Fitting an antibody Fv to a CUB and sushi domain-containing protein

This site posed a problem of mixed chemistry: its loops set aromatic rings among acidic side chains, while the neighbouring strands mingled greasy residues with arginines. A binder had to cover the hydrophobic surface without stranding the charges. The target was CUB and sushi domain-containing protein 3-like from Branchiostoma, possibly just one domain of it. All structures and binding outcomes here were computed, not measured.

Target sequence: MLWCWKLILVTTWMLHRHTGHAQEWGDCGGNITGQSSGFVHSPNYPGRYSNNLDCTWTIEVNEWEGVSLTPVSFNLEENFDWLGVYKKGVDNFISLGLFTGTNFTEKLVAWSHTIRLVFRTDYSYSEDGFKIHFEGNKITEKI

Starting Fv: VH: QVQLLESGAVLARPGTSVKISCKASGFTLTDYMMHWVKQRPGQGLEWIGGNNPRSGVTMYDPKFQGRVTITADTSTSTVFMELSSLRSEDTAVYYCARSDTKLPLYWGQGTLVTVSS VL: DIQMTQSPSSLSASVGDRVTITCKASQDIFFFLSWYQQKPEKAPKSLIYYAYNLEDGVPSRFSGSGSGTDYTLTISSLQPEDFATYYCLQNYSSVYTFGGGTKVEIK

Backbone model:
Amino acid sequence: MLWCWKLILVTTWMLHRHTGHAQEWGDCGGNITGQSSGFVHSPNYPGRYSNNLDCTWTIEVNEWEGVSLTPVSFNLEENFDWLGVYKKGVDNFISLGLFTGTNFTEKLVAWSHTIRLVFRTDYSYSEDGFKIHFEGNKITEKI
Amino acid sequence: QVQLLESGAVLARPGTSVKISCKASGFTLTDYMMHWVKQRPGQGLEWIGGNNPRSGVTMYDPKFQGRVTITADTSTSTVFMELSSLRSEDTAVYYCARSDTKLPLYWGQGTLVTVSS
Amino acid sequence: DIQMTQSPSSLSASVGDRVTITCKASQDIFFFLSWYQQKPEKAPKSLIYYAYNLEDGVPSRFSGSGSGTDYTLTISSLQPEDFATYYCLQNYSSVYTFGGGTKVEIK
């Protein structure tokens, strides 16, 4: 009886983990570790983001994986509000792109297990913001 | 072609005000941040403030807050800077500038303002 | 506000020398740093934006490097036309800040 009850609890806990929804990060910044996939979005998404934001997310997947970013939606005030995307290199972070307006439309493959997103907004006007799917994939590229 | 054409040199007395202009051409004024930069003779560059011409909102360096007013007239593609209560240390070249697509400054030719007692 | 410390304030060099100018920010500025060249009585000219990217028409002897708080402008082989004053600018903050400038003089 007690053994079956504990087995049911473990089974329920494992099923909950396997059937859990993809986790989303929508606070202004944060360190994302121990996840193989999920979403990062601008604060208030799907509503408009605030002015004067300075948000930094660091995404770390398994060290043998590379992070891929797929934009679900991306609409920033063009030329005034920016999303910077960076990968961890050997000794520093390397810029992969600086995005504004609606110009982040294609999947970005970092070839690094660590990505940093920096979201900066000015003191006026906002748009619908962004939602980006990240995932860790086994690195199949030579080197 | 992107151009920023500033108004001509100004000679002013202490305690008065000056308003200088920067006419933009070759781009849509409301798509970019516009800036003003001060340079005293033989000195370095000092950022005064920036203006978002789309919203009309301006940010100033705190040391210029209260004496400088930056405005834009989108109908004429012109940005203005007004400096009040002029003093001798306001003698400088004043540059207007636009932020480019990756945020470097693109500069006007500069306007010399001379404040003589 | 973000303080920018540019060094050296001046240097003397000969044609052909490698010149290195540094800017240090009081906080991480995430590559939001540009470099400008100014000759006497001229408007500044943009050389490098977003830390690494050369403006069109800028000779390949100019390069930018760095990350975080520490950024560098390098002139690999100084030419006669490179004697000028150089400034960095951070544009990460809503309040922009120039470095103090580096005057590059002929030795």

Numbering runs sequentially along each chain, without an antibody numbering scheme. At the outset, VH lay against the target loops bearing F80 and Y123, while VL faced the strands around target Y86 and R120. Each candidate was built on the best design so far, the working design.

The first candidate, VH R54I and T101I with VL Y92A, shifted predicted binding very unfavorably. VH R54 had rested on target Y125, VH T101 had grazed target N79 and W82, and VL Y92 had hydrogen-bonded to target D54 and R120. No reliable pose emerged, and the loss could not be assigned to any one mutation.

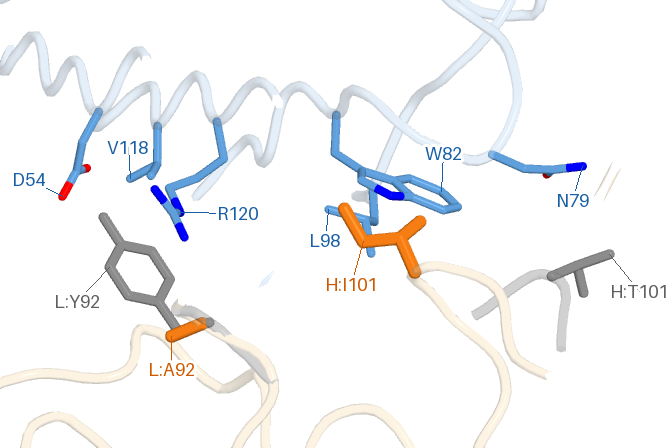
VH T101I and VL Y92A laid onto the earlier pose near target D54, N79, W82 and R120, with old side chains gray, new ones orange and target residues blue. Throughout, dashed lines are the polar contacts of just the one model drawn; the text goes by what most predictions agree on, which may be fewer bonds.

VH N52R, in CDR-H2, made the binder stickier in the prediction. The asparagine had touched target F80 and hydrogen-bonded to D122 and S124. Arginine stayed with those target residues, lay against Y123 and formed salt bridges with E77 and D122, while VH T101 gained hydrogen bonds to the target N79 backbone. A long cation probably suited this acidic, aromatic patch, and it entered the working design.

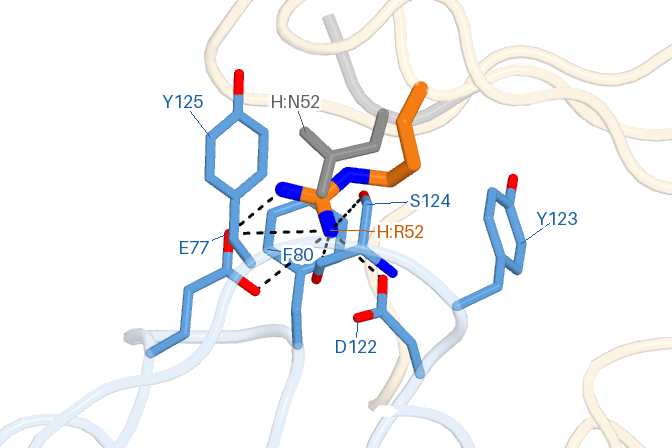
VH N52R with target E77, F80 and D122 through Y125.

VH S55Y kept predicted affinity near baseline. Tyrosine traded serine's hydrogen bonds to target S124 and Y125 for one to E77, and neighbouring VH R54 lost hold of target Y125. Gains and losses apparently cancelled, so serine stayed.

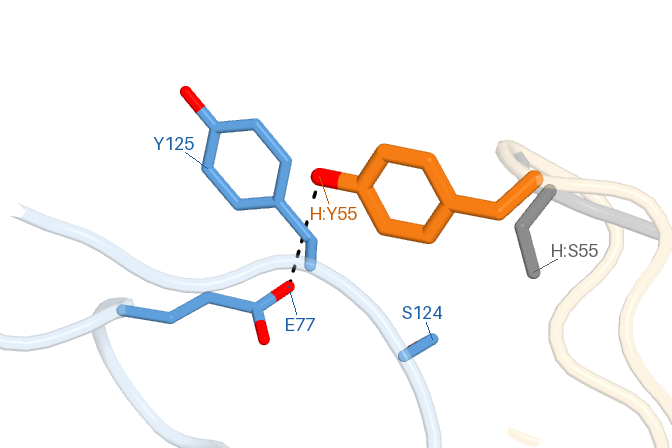
VH S55Y with target E77, S124 and Y125.

With VH S55K and VL S94N, the complex was predicted to bind less tightly than the working design. Lysine still touched target Y125 but lacked serine's hydrogen bonds. In CDR-L3, the new asparagine hydrogen-bonded to target N52 instead of R120 and leaned on Y123. Weaker anchoring of CDR-H2 was a plausible cause, though not an isolated one, and both mutations were dropped.

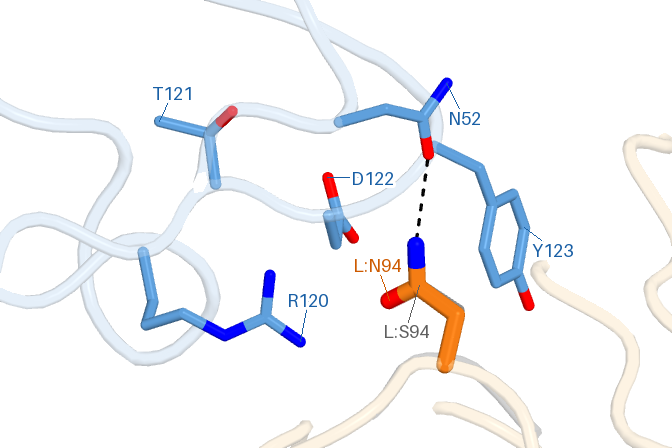
VL S94N with target N52 and R120 through Y123.

Combining VH D31F, R52F and T101Q shifted computed binding sharply for the worse. VH D31 had only brushed target F80, but phenylalanine could not reproduce the salt bridges of VH R52, and glutamine may have fitted poorly where VH T101 met the target backbone. Without a dependable model of the complex, these remained inferences.

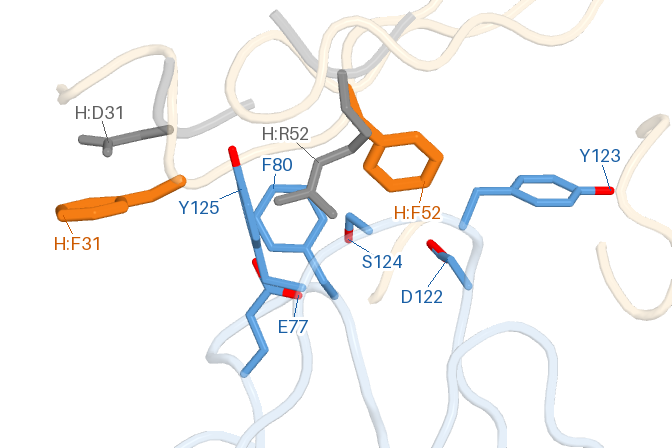
VH R52F and D31F with target E77, F80 and D122 through Y125.

VH R52L with R54K rendered the binder far less sticky in the prediction, again with no trustworthy pose. Lysine preserved the charge beside target Y125, whereas leucine had nothing to offer target E77 and D122. That made VH position 52 the likelier cause.

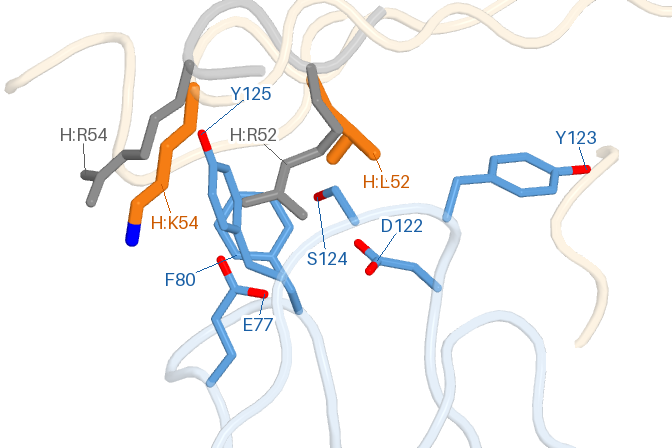
VH R52L and R54K with target E77, F80 and D122 through Y125.

VH G50R lowered predicted affinity steeply from the baseline. This CDR-H2 glycine sat at the edge of target Y123, and the mutant could not be placed with confidence. Glycine's slight contact probably concealed a lack of room for a large, charged side chain.

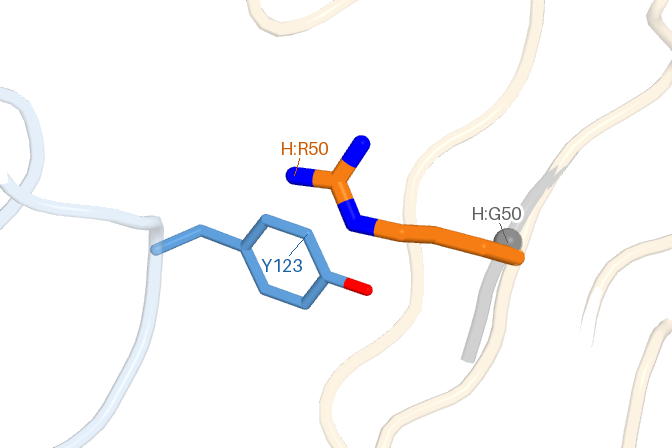
VH G50R laid onto the earlier pose beside target Y123.

The VH T58S complex was expected to bind about as tightly as the working design. Both side chains merely skimmed target Y123, so the lost methyl group seemed to matter little. Threonine was retained.

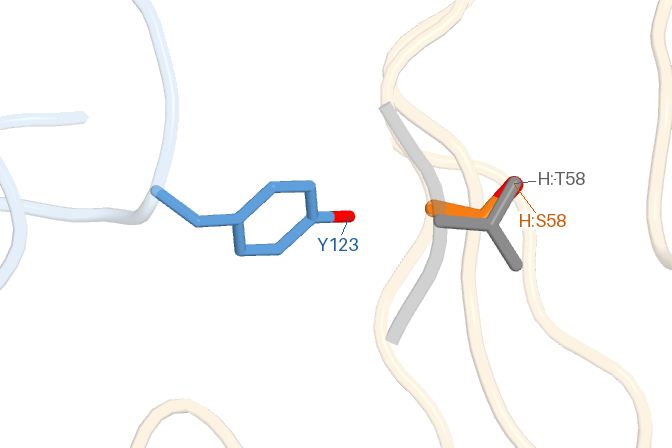
VH T58S beside target Y123.

VH Y32E together with VL Y50R moved modelled binding in a strongly unfavorable direction, leaving no credible pose. VH Y32 had been peripheral to target F80, but VL Y50, in CDR-L2, had hydrogen-bonded to target Y86 and S95 and covered L98. Arginine may have been a poor substitute on that partly greasy surface, although the glutamate could also have contributed.

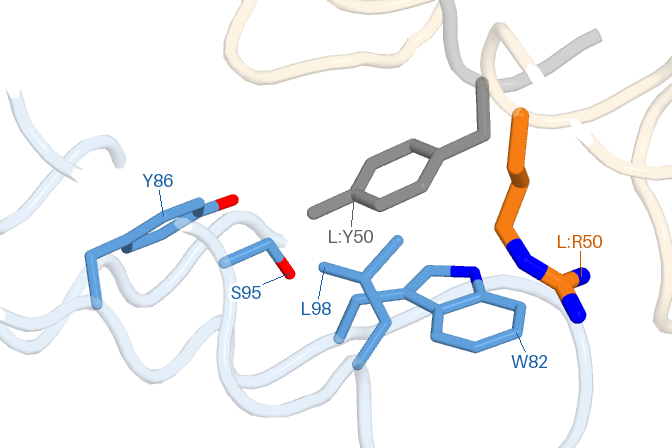
VL Y50R with target W82, Y86, S95 and L98.

VH R54K alone left the binder about as sticky as before in the calculation. Lysine lay along target Y125 as arginine had and kept the hydrogen bond made by the backbone, which needs no particular side chain. Arginine stayed, but the result pointed to VH R52L as the cause of the earlier pair's collapse.

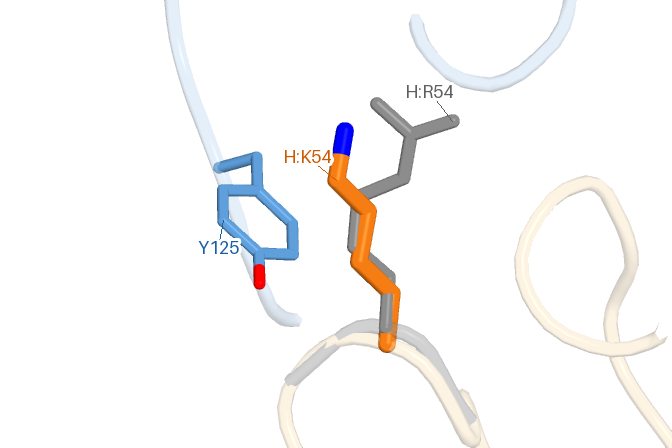
VH R54K beside target Y125.

VH D31K and Y32F with VL S94N raised predicted affinity above the baseline. Both CDR-H1 positions remained on the fringe of target F80. This time VL N94 kept serine's hydrogen bond to target R120, added one to target N52 and nestled against D122 and Y123. That was the visible gain, but the same mutation had appeared in a losing candidate and could not take sole credit. All three joined the working design.

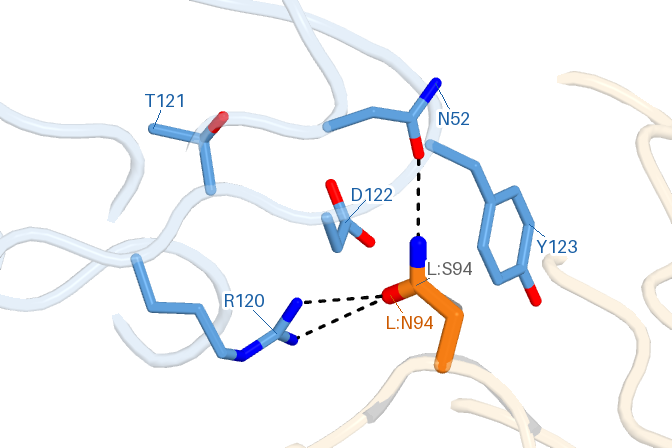
VL S94N with target N52 and R120 through Y123.

The complex carrying VL F31D and N94H was computed to bind less tightly. In CDR-L1, phenylalanine had covered target Y86, I94 and S95, whereas aspartate scarcely reached that surface. Histidine retained the hydrogen bond to target N52 but lost the one to R120. Either loss could have mattered, and neither mutation was kept.

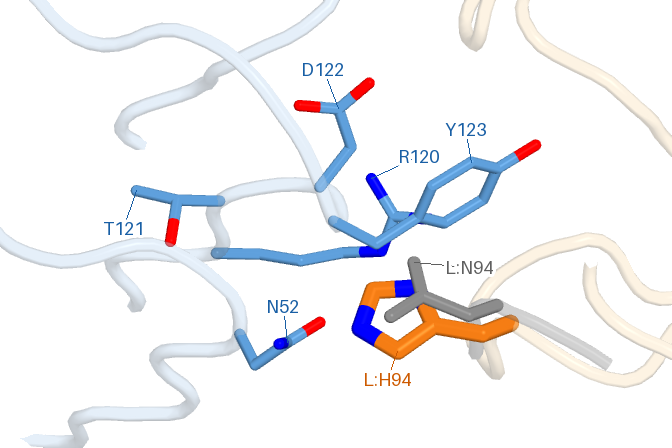
VL N94H with target N52 and R120 through Y123.

VH M33V, G50A and V57R shifted predicted binding unfavorably. The shorter valine at 33 still met target F80 but lost Y123, and alanine at 50 lacked glycine's backbone hydrogen bond to that tyrosine. Arginine at 57 added a hydrogen bond to the target Y123 backbone, yet the set was discarded. Together they may have loosened the fit around the ring.

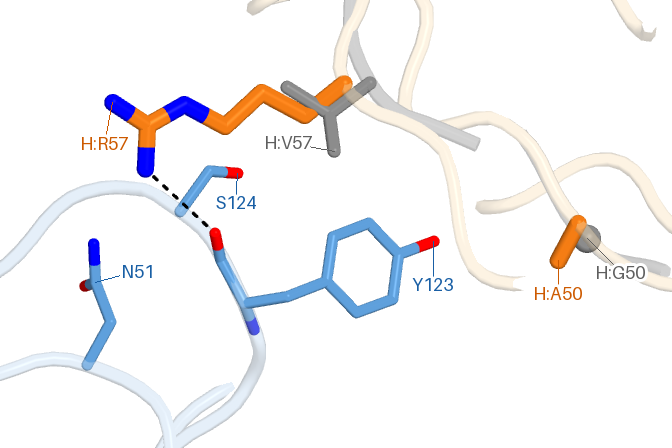
VH V57R and G50A with target N51, Y123 and S124.

VL F30Y made the modelled binder stickier. Tyrosine preserved phenylalanine's contacts with target Y86 and V118 and added packing and a hydrogen bond with target R116. The hydroxyl presumably supplied a polar partner at the edge of a hydrophobic patch without sacrificing the ring. It was carried forward.

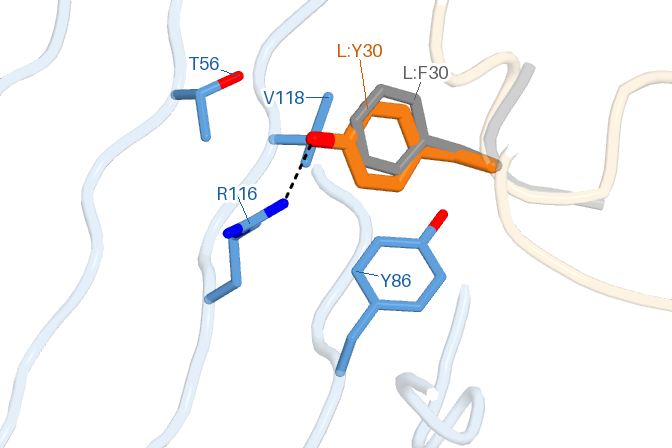
VL F30Y with target T56, Y86, R116 and V118.

VL Y30Q dropped predicted affinity far below the new baseline, and no convincing pose remained. Glutamine can hydrogen-bond but lacks the flat face that had lain against target Y86 and V118. Since phenylalanine had also supported the complex, the ring appeared to be the main requirement.

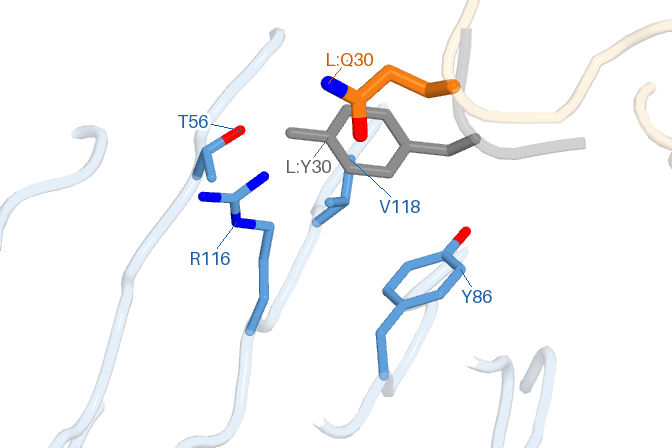
VL Y30Q with target T56, Y86, R116 and V118.

With VH V57D and D100W, the complex was predicted to bind more tightly than the working design. Aspartate kept valine's contacts with target Y123 and S124 and hydrogen-bonded to S124, though VH R52 gave up its bond to that side chain. In CDR-H3, tryptophan met target N79 and F80 as the old aspartate had, perhaps with more hydrophobic cover. Both were adopted, their contributions unresolved.

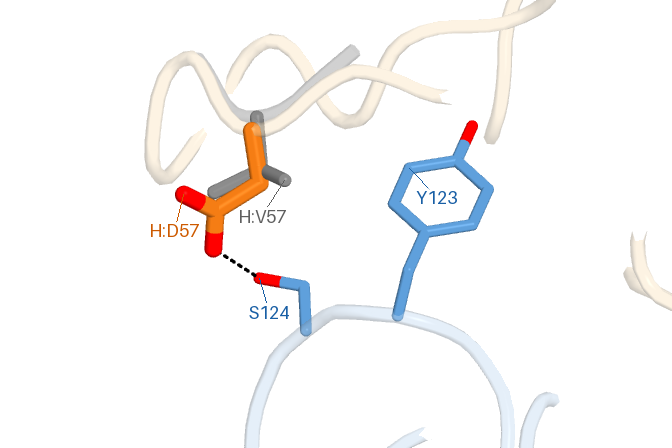
VH V57D with target Y123 and S124.

VL Y92M left computed binding roughly where it was. Methionine touched only target R120, giving up tyrosine's hydrogen bonds and its contacts with target D54 and V118. The contacts did not explain this tolerance, and tyrosine stayed.

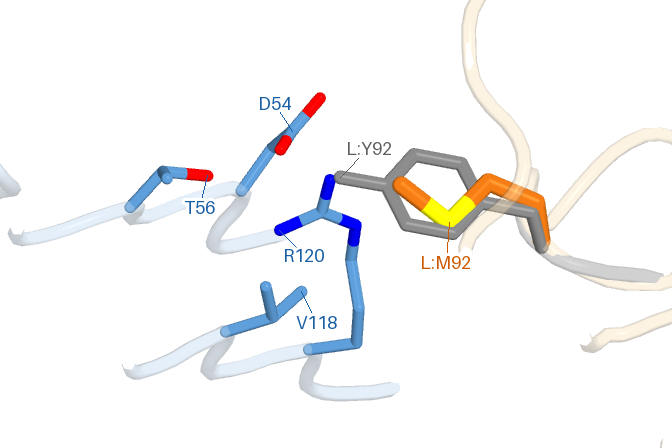
VL Y92M with target D54, T56, V118 and R120.

The best design overall carried VH D31K, Y32F, N52R, V57D and D100W with VL F30Y and S94N. It had a confidently modelled interface and was predicted to bind far better than the starting Fv.

Final Fv: VH: QVQLLESGAVLARPGTSVKISCKASGFTLTKFMMHWVKQRPGQGLEWIGGNRPRSGDTMYDPKFQGRVTITADTSTSTVFMELSSLRSEDTAVYYCARSWTKLPLYWGQGTLVTVSS VL: DIQMTQSPSSLSASVGDRVTITCKASQDIYFFLSWYQQKPEKAPKSLIYYAYNLEDGVPSRFSGSGSGTDYTLTISSLQPEDFATYYCLQNYSNVYTFGGGTKVEIK

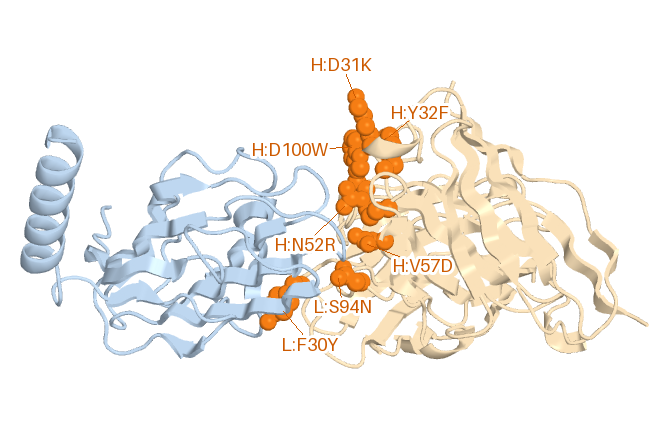
The whole final complex, with the target pale blue, the binder pale orange and side chains differing from the start as orange spheres.

On the target's loops, the predictions favored arginine at VH 52, reaching target E77 and D122, with glycine at VH 50 and methionine at VH 33 accommodating target Y123. VH T101 held the target backbone at N79 and F80. Aspartate at VH 57, tryptophan at VH 100 and asparagine at VL 94 were favored only in combinations. On the strands, the predictions favored aromatics: above all tyrosine at VL 30, spanning target Y86, V118 and R116, and less certainly VL F31 and Y50.

Conservative changes at VH 54 and 58 were tolerated, as were tyrosine at VH 55 and methionine at VL 92. The predictions argued against hydrophobic replacements for VH R52, a bulky charge at VH 50 and loss of the ring at VL 30, and more tentatively against charged residues at VL 31 and 50.